Scientist: The surface this nanobody covers is mostly helical, with aromatic side chains, an asparagine in a loop, and exposed backbone where a helix ends. It belongs to a DUF4248 domain-containing protein from Parabacteroides.

The target sequence is: MKPTTYSMKELSAMYFPHSSIRSAGVQLKRWFVYNKPLMQALTDAGYYNGQKILTPKQVTLVFDYLGEP

The starting nanobody is: DVQLVESGGGLVHPGGSLRLSCAASGRTFGLTVMGWFRQAPGKDREFVAAINLITGKIYYADSVQGRFTISRDNDKNSVYLQMNSLKPEDTAVYYCAAALSARNVRSVSSYNYWGRGTQVTVSS

A model of the two together, with the target as the first chain:
């Protein structure tokens, strides 16, 4: 997989393209909160509350757990 | 903390149709995939179909492609399996399953939660 960064806003729109930007962000954050294995993996990879741009490693983890959008 | 309950199984003649339902309850937030497996007598549990609850991506086993349709209810944690053109070889106990990860959705080991199963019998 090529290294790629994405913002939280970009990822949210990729997963929820039929939602408003605000709703898409809320939905993605909800999955981060309630999918405990994903949140643990992200945290181990340096994710912090309020982070706006994810590292390539963090993006790979999101795709692994939630599937590629 | 997640319970899966299947319904809709039964006896049907070859060429007939059945619709299976699976309702998820409990701590269902965070579930990423729901799907169906089946186990015929004397065989291993095999993949049938799955749907990614976030992206909507759908997966089918080759043996059911074109005959079975998986869908979900967006307002409920429920998935459905519409089974058309049923054949005797479709006879099995059908299990609903749910996973927290979208990796390897076709593998039994990838699923965290399982229902008790519902019998589907296709016979003349």

How do the two meet?

Colleague: All structures and outcomes here are computed, and none is confirmed by experiment. Numbering runs sequentially along each chain, without an antibody scheme. The binder's CDR1 lies against target R30, Y34, N35 and L66, its CDR2 covers Y15, F16, W31 and L66, and its CDR3 reaches N35, P37, D64 and Y65. Each step mutates the best design so far, the template.

Scientist: The first mutation is T32F in CDR1, where the threonine hydrogen-bonds to target N35 and rests against L66. What happens?

Colleague: Predicted binding is greatly reduced. The nanobody can no longer be placed reliably, perhaps because the ring is too large for this spot.

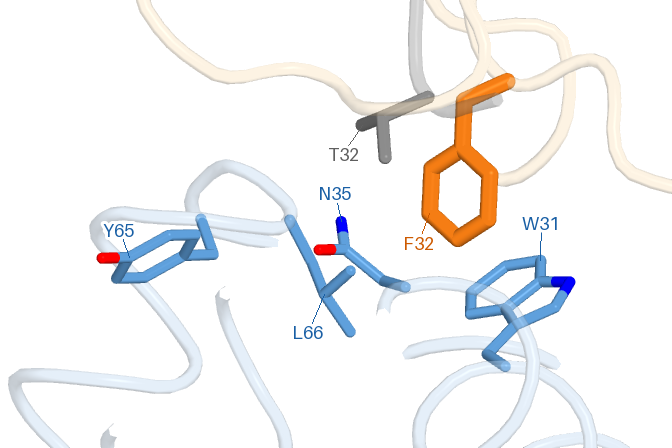
T32F is shown with target W31, N35, Y65 and L66, with the old side chain gray, the new one orange and target residues blue. Here and below, any dashes link polar atoms that lie close in one sampled model; the description keeps to bonds found in a majority of the models.

Scientist: What about G30S/R103Y? The backbone of binder G30 bonds to target N35, and R103 in CDR3 forms a salt bridge with target D64.

Colleague: Predicted affinity decreases sharply. No dependable arrangement of the complex emerges, so neither mutation can be singled out.

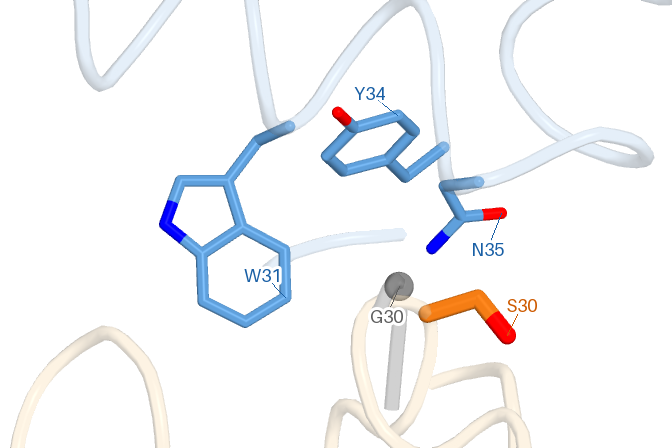
G30S is shown beside target W31, Y34 and N35.

Scientist: And R103S alone, replacing that arginine against target D64?

Colleague: Predicted binding is improved, and this becomes the template. The salt bridge is gone, but the serine hydrogen-bonds to the backbone of D64 through both its own backbone and its hydroxyl. A short polar side chain seems to suit this helix end.

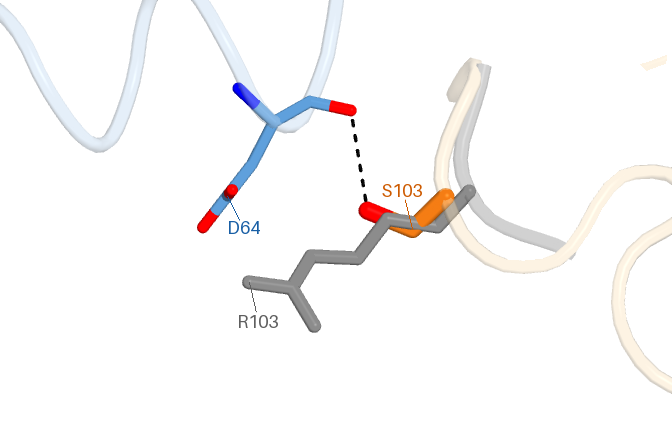
R103S is shown with target D64.

Scientist: Next is G30S/S103R, changing the glycine bonded to target N35 and the serine bonded to target D64. How does it fare?

Colleague: There is a large decrease in predicted affinity. Binder R103 regains the salt bridge but lacks the hydroxyl bond, while S30 touches target Y34 and loses the bond to N35. Undoing the previous gain probably explains part of the loss. Glycine may also allow a loop shape that serine disfavors, though G30S is not tested alone.

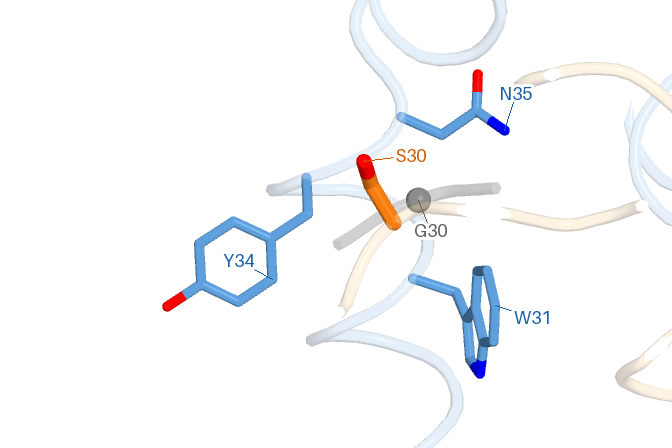
G30S appears with target W31, Y34 and N35.

Scientist: In CDR2, T55 leans on target Y15. What does T55I do?

Colleague: It leaves predicted binding essentially unchanged, so the template keeps threonine. Isoleucine reaches target G67 and P69 as well as Y15, but the wider contact brings no evident benefit.

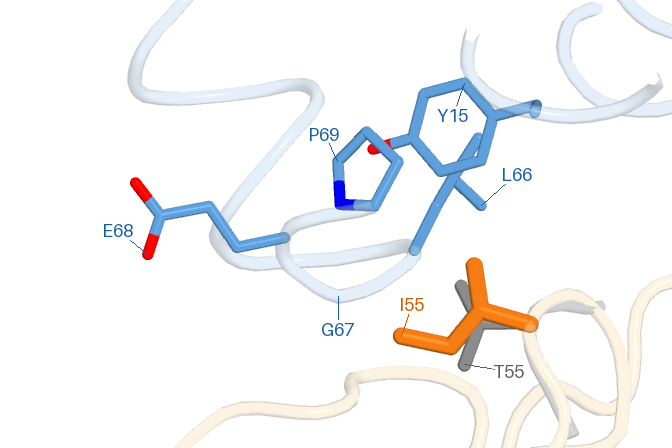
T55I is shown with target Y15 and the stretch from L66 to P69.

Scientist: Binder F29 lies against target R30 and Y34, and binder I54 sits among Y15, F16, W31 and L66. What comes of F29D/I54L?

Colleague: Predicted affinity stays about level, and neither mutation is kept. Leucine has the same neighbors as isoleucine, while aspartate retains Y34 and loses R30. Both mutations could be neutral, or their effects could cancel.

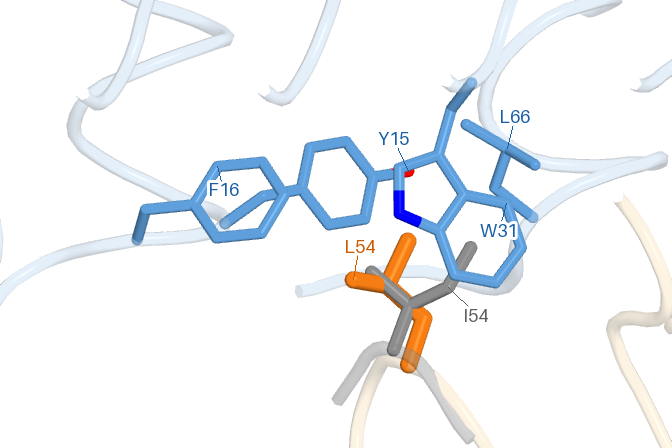
I54L is shown among target Y15, F16, W31 and L66.

Scientist: How about S101E in CDR3, where the serine touches target Y65?

Colleague: Predicted binding is reduced. Glutamate still touches Y65, but binder S103 loses its hydroxyl bond to the backbone of target D64. A longer, negative side chain near that aspartate may shift the loop.

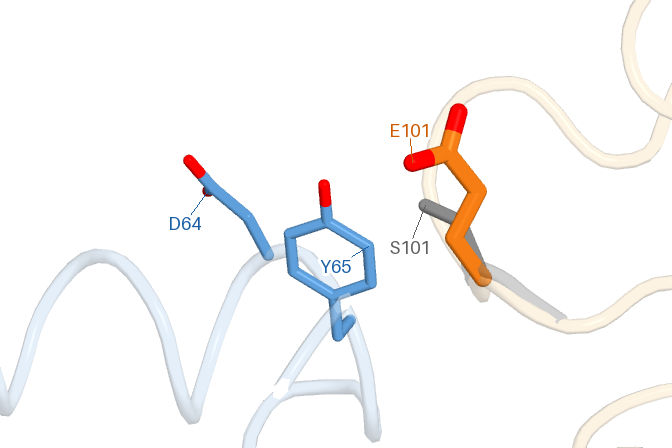
S101E is shown beside target D64 and Y65.

Scientist: What does I54L do by itself, in the hydrophobic patch of target Y15, F16, W31 and L66?

Colleague: Predicted affinity increases, and L54 joins S103 in the template. The neighbors are the same, so the contacts alone don't explain it, although leucine branches farther from the backbone and may fit more comfortably. This also suggests that F29D offset a gain in the earlier pair.

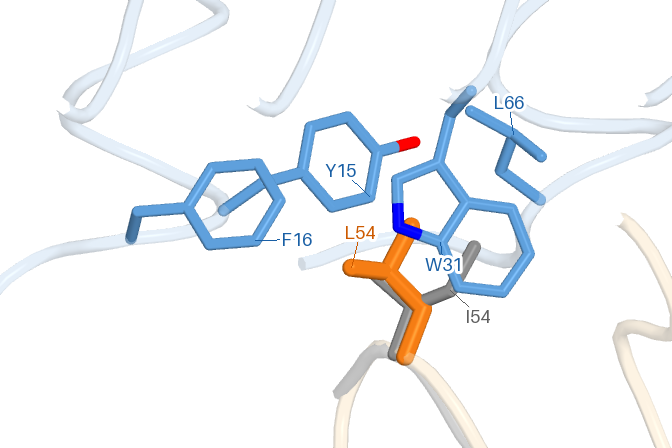
I54L appears with target Y15, F16, W31 and L66.

Scientist: Back at the serine against target Y65, what about S101N?

Colleague: Predicted binding is about the same, and serine stays. Asparagine keeps the Y65 contact, and binder T32 gains a hydrogen bond to that residue's backbone without a clear payoff. The trouble with glutamate may therefore be its charge or length.

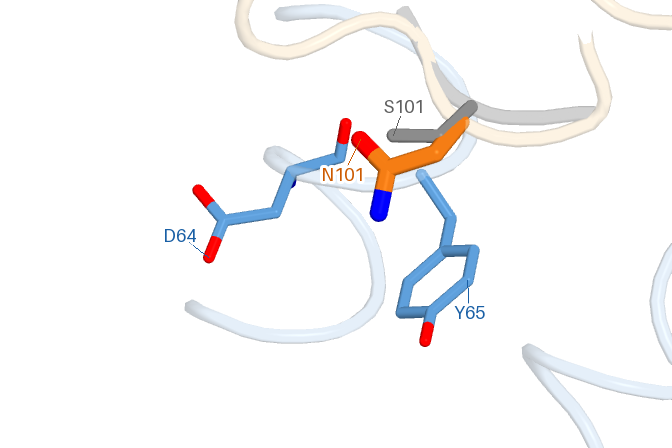
S101N is shown beside target D64 and Y65.

Scientist: N52 in CDR2 hydrogen-bonds to the backbone of target L66. What follows from N52Y?

Colleague: Predicted affinity decreases steeply. Tyrosine lies against target L66 and G67 without making that bond, and binder T32 also loses its bond to target N35. The ring probably disturbs the neighboring loop as well as replacing a well-placed amide.

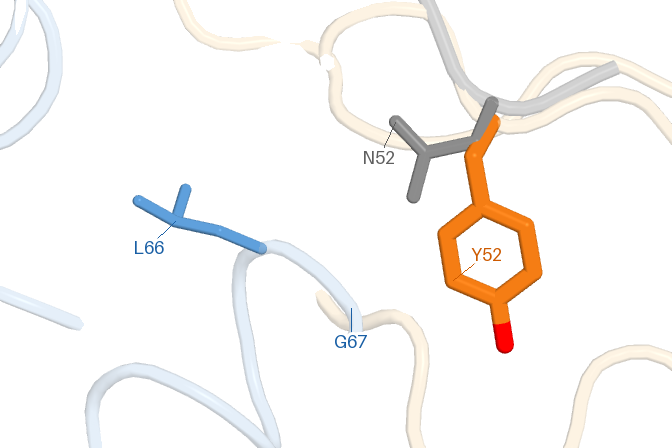
N52Y is shown with target L66 and G67.

Scientist: Then comes R27K/S103G. R27 in CDR1 has no lasting contact with the target, while S103 bonds to the backbone of target D64. What is the result?

Colleague: The pair reduces predicted binding. Lysine finds no steady partner either, and glycine only grazes D64. Losing the serine's hydrogen bonds is the likelier cause, but the mutations aren't separated.

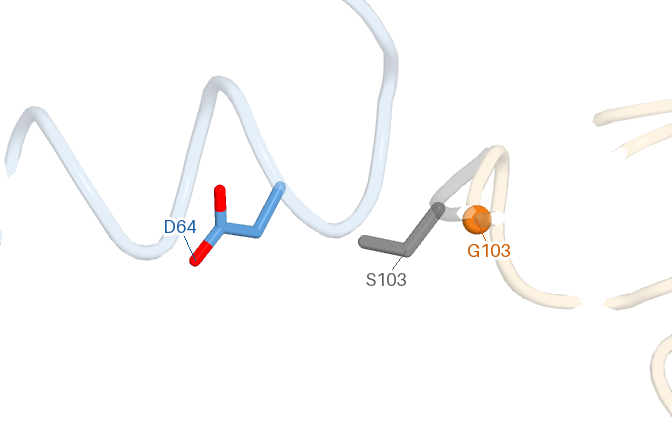
S103G is shown with target D64.

Scientist: And L54I/S103G, changing the leucine in the hydrophobic patch along with that same serine?

Colleague: Here predicted binding is strongly reduced. Isoleucine keeps the leucine's neighbors, and glycine again hardly reaches target D64. The larger drop is consistent with giving up the leucine's advantage on top of the serine's bonds.

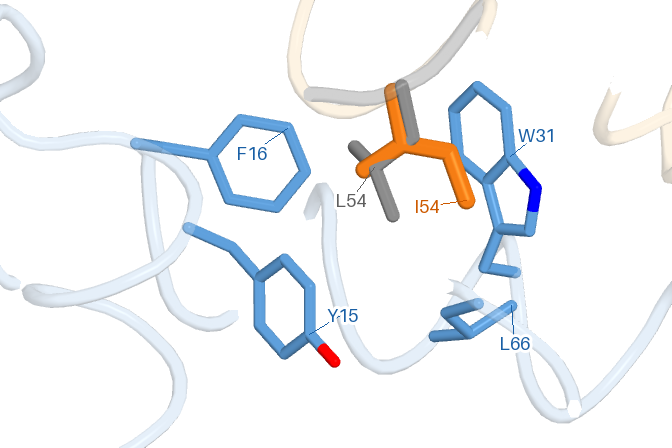
L54I is shown among target Y15, F16, W31 and L66.

Scientist: Binder T32 still bonds to target N35 and touches L66. How does T32F fare now that the template carries L54 and S103?

Colleague: Predicted affinity again decreases greatly, with no trustworthy placement of the nanobody. The same result on both templates supports the idea that there is too little room for phenylalanine.

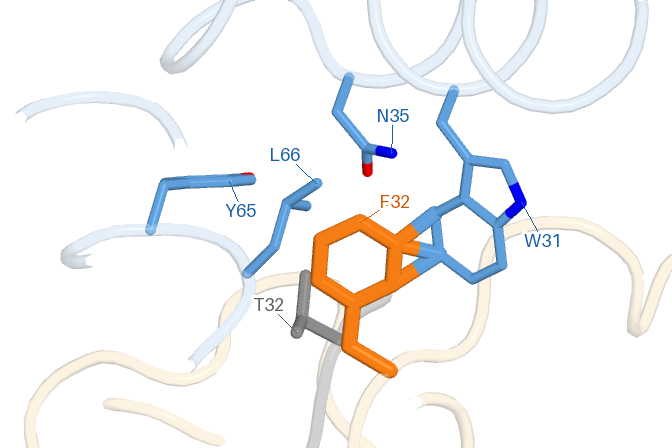
T32F appears with target W31, N35, Y65 and L66.

Scientist: T32P/T55I replaces that threonine and the one resting on target Y15. What happens?

Colleague: Predicted binding is improved, and both mutations enter the template. Proline gives up the bond to target N35 and settles against W31, while isoleucine spans Y15, G67 and P69. The compact proline may stiffen CDR1 while offering a nonpolar face to the tryptophan, but this step alone can't assign the credit.

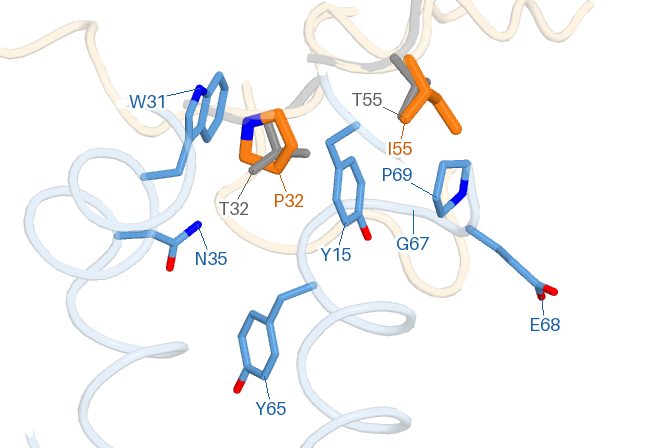
T32P and T55I are shown with target residues including Y15, W31, N35, G67 and P69.

Scientist: What if I55T restores threonine where isoleucine now touches target Y15, G67 and P69?

Colleague: Predicted binding is practically unchanged, so the template keeps I55. Threonine touches Y15 and G67 but misses P69. Since this exchange makes little difference in either direction, T32P probably supplies most of the preceding gain.

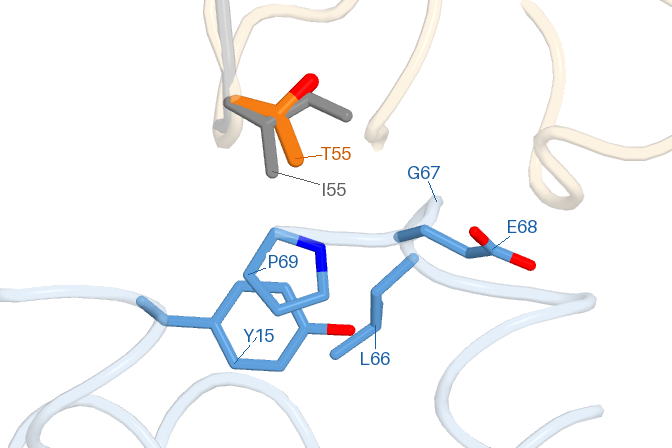
I55T is shown with target Y15 and the stretch from L66 to P69.

Scientist: And S103E, at the serine bonded to the backbone of target D64?

Colleague: Predicted affinity holds roughly steady, and serine remains. Glutamate keeps the backbone-to-backbone bond and lies against D64, despite losing the hydroxyl bond and bringing like charges together. The contacts don't fully explain this tolerance, but the hydroxyl is evidently dispensable here.

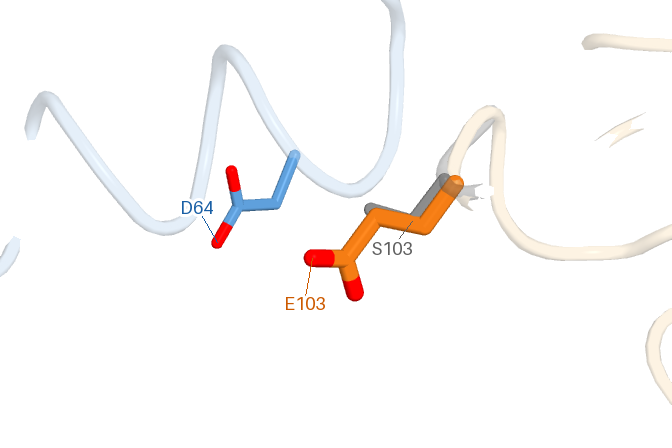
S103E is shown with target D64.

Scientist: Which design is best overall?

Colleague: The one carrying T32P/I54L/T55I/R103S. Its predicted binding is greatly improved over the start, and its interface is modelled with confidence.

Its sequence is: DVQLVESGGGLVHPGGSLRLSCAASGRTFGLPVMGWFRQAPGKDREFVAAINLLIGKIYYADSVQGRFTISRDNDKNSVYLQMNSLKPEDTAVYYCAAALSASNVRSVSSYNYWGRGTQVTVSS

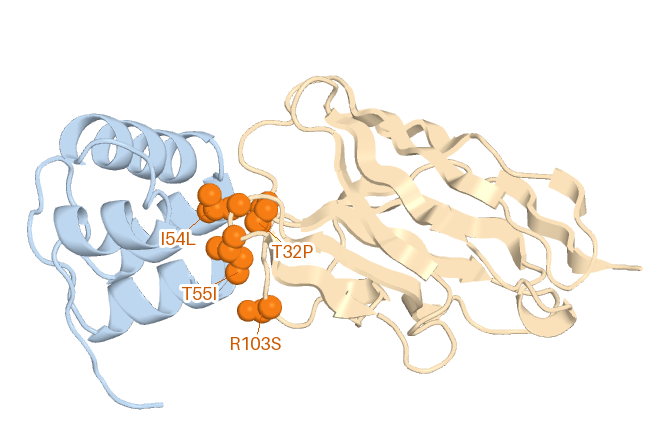
The final complex is shown with the target pale blue, the binder pale orange and the side chains that differ from the start as orange spheres.

Scientist: So what does this target want from a binder?

Colleague: The predictions favor nonpolar side chains on its aromatic surface, together with hydrogen bonds to its exposed backbone. At binder position 54, leucine is preferred to isoleucine against target Y15, F16, W31 and L66. Position 32 favors a compact residue, apparently proline against W31, and position 55 accepts threonine or isoleucine. Binder F29, lying on target R30, W31 and Y34, is probably worth keeping.

On the polar side, binder N52 bonds to the backbone of target L66, and the backbones of binder G30 and L100 hold target N35. Binder residues 101 to 103 bond to the backbone at target D64 and Y65. Serine or asparagine suits position 101. At 103, serine does better than arginine, and glutamate does about as well as serine.

The predictions disfavor phenylalanine at 32, tyrosine at 52 and glutamate at 101. Serine at 30 and glycine or tyrosine at 103 also look best avoided, although each appears only alongside another mutation.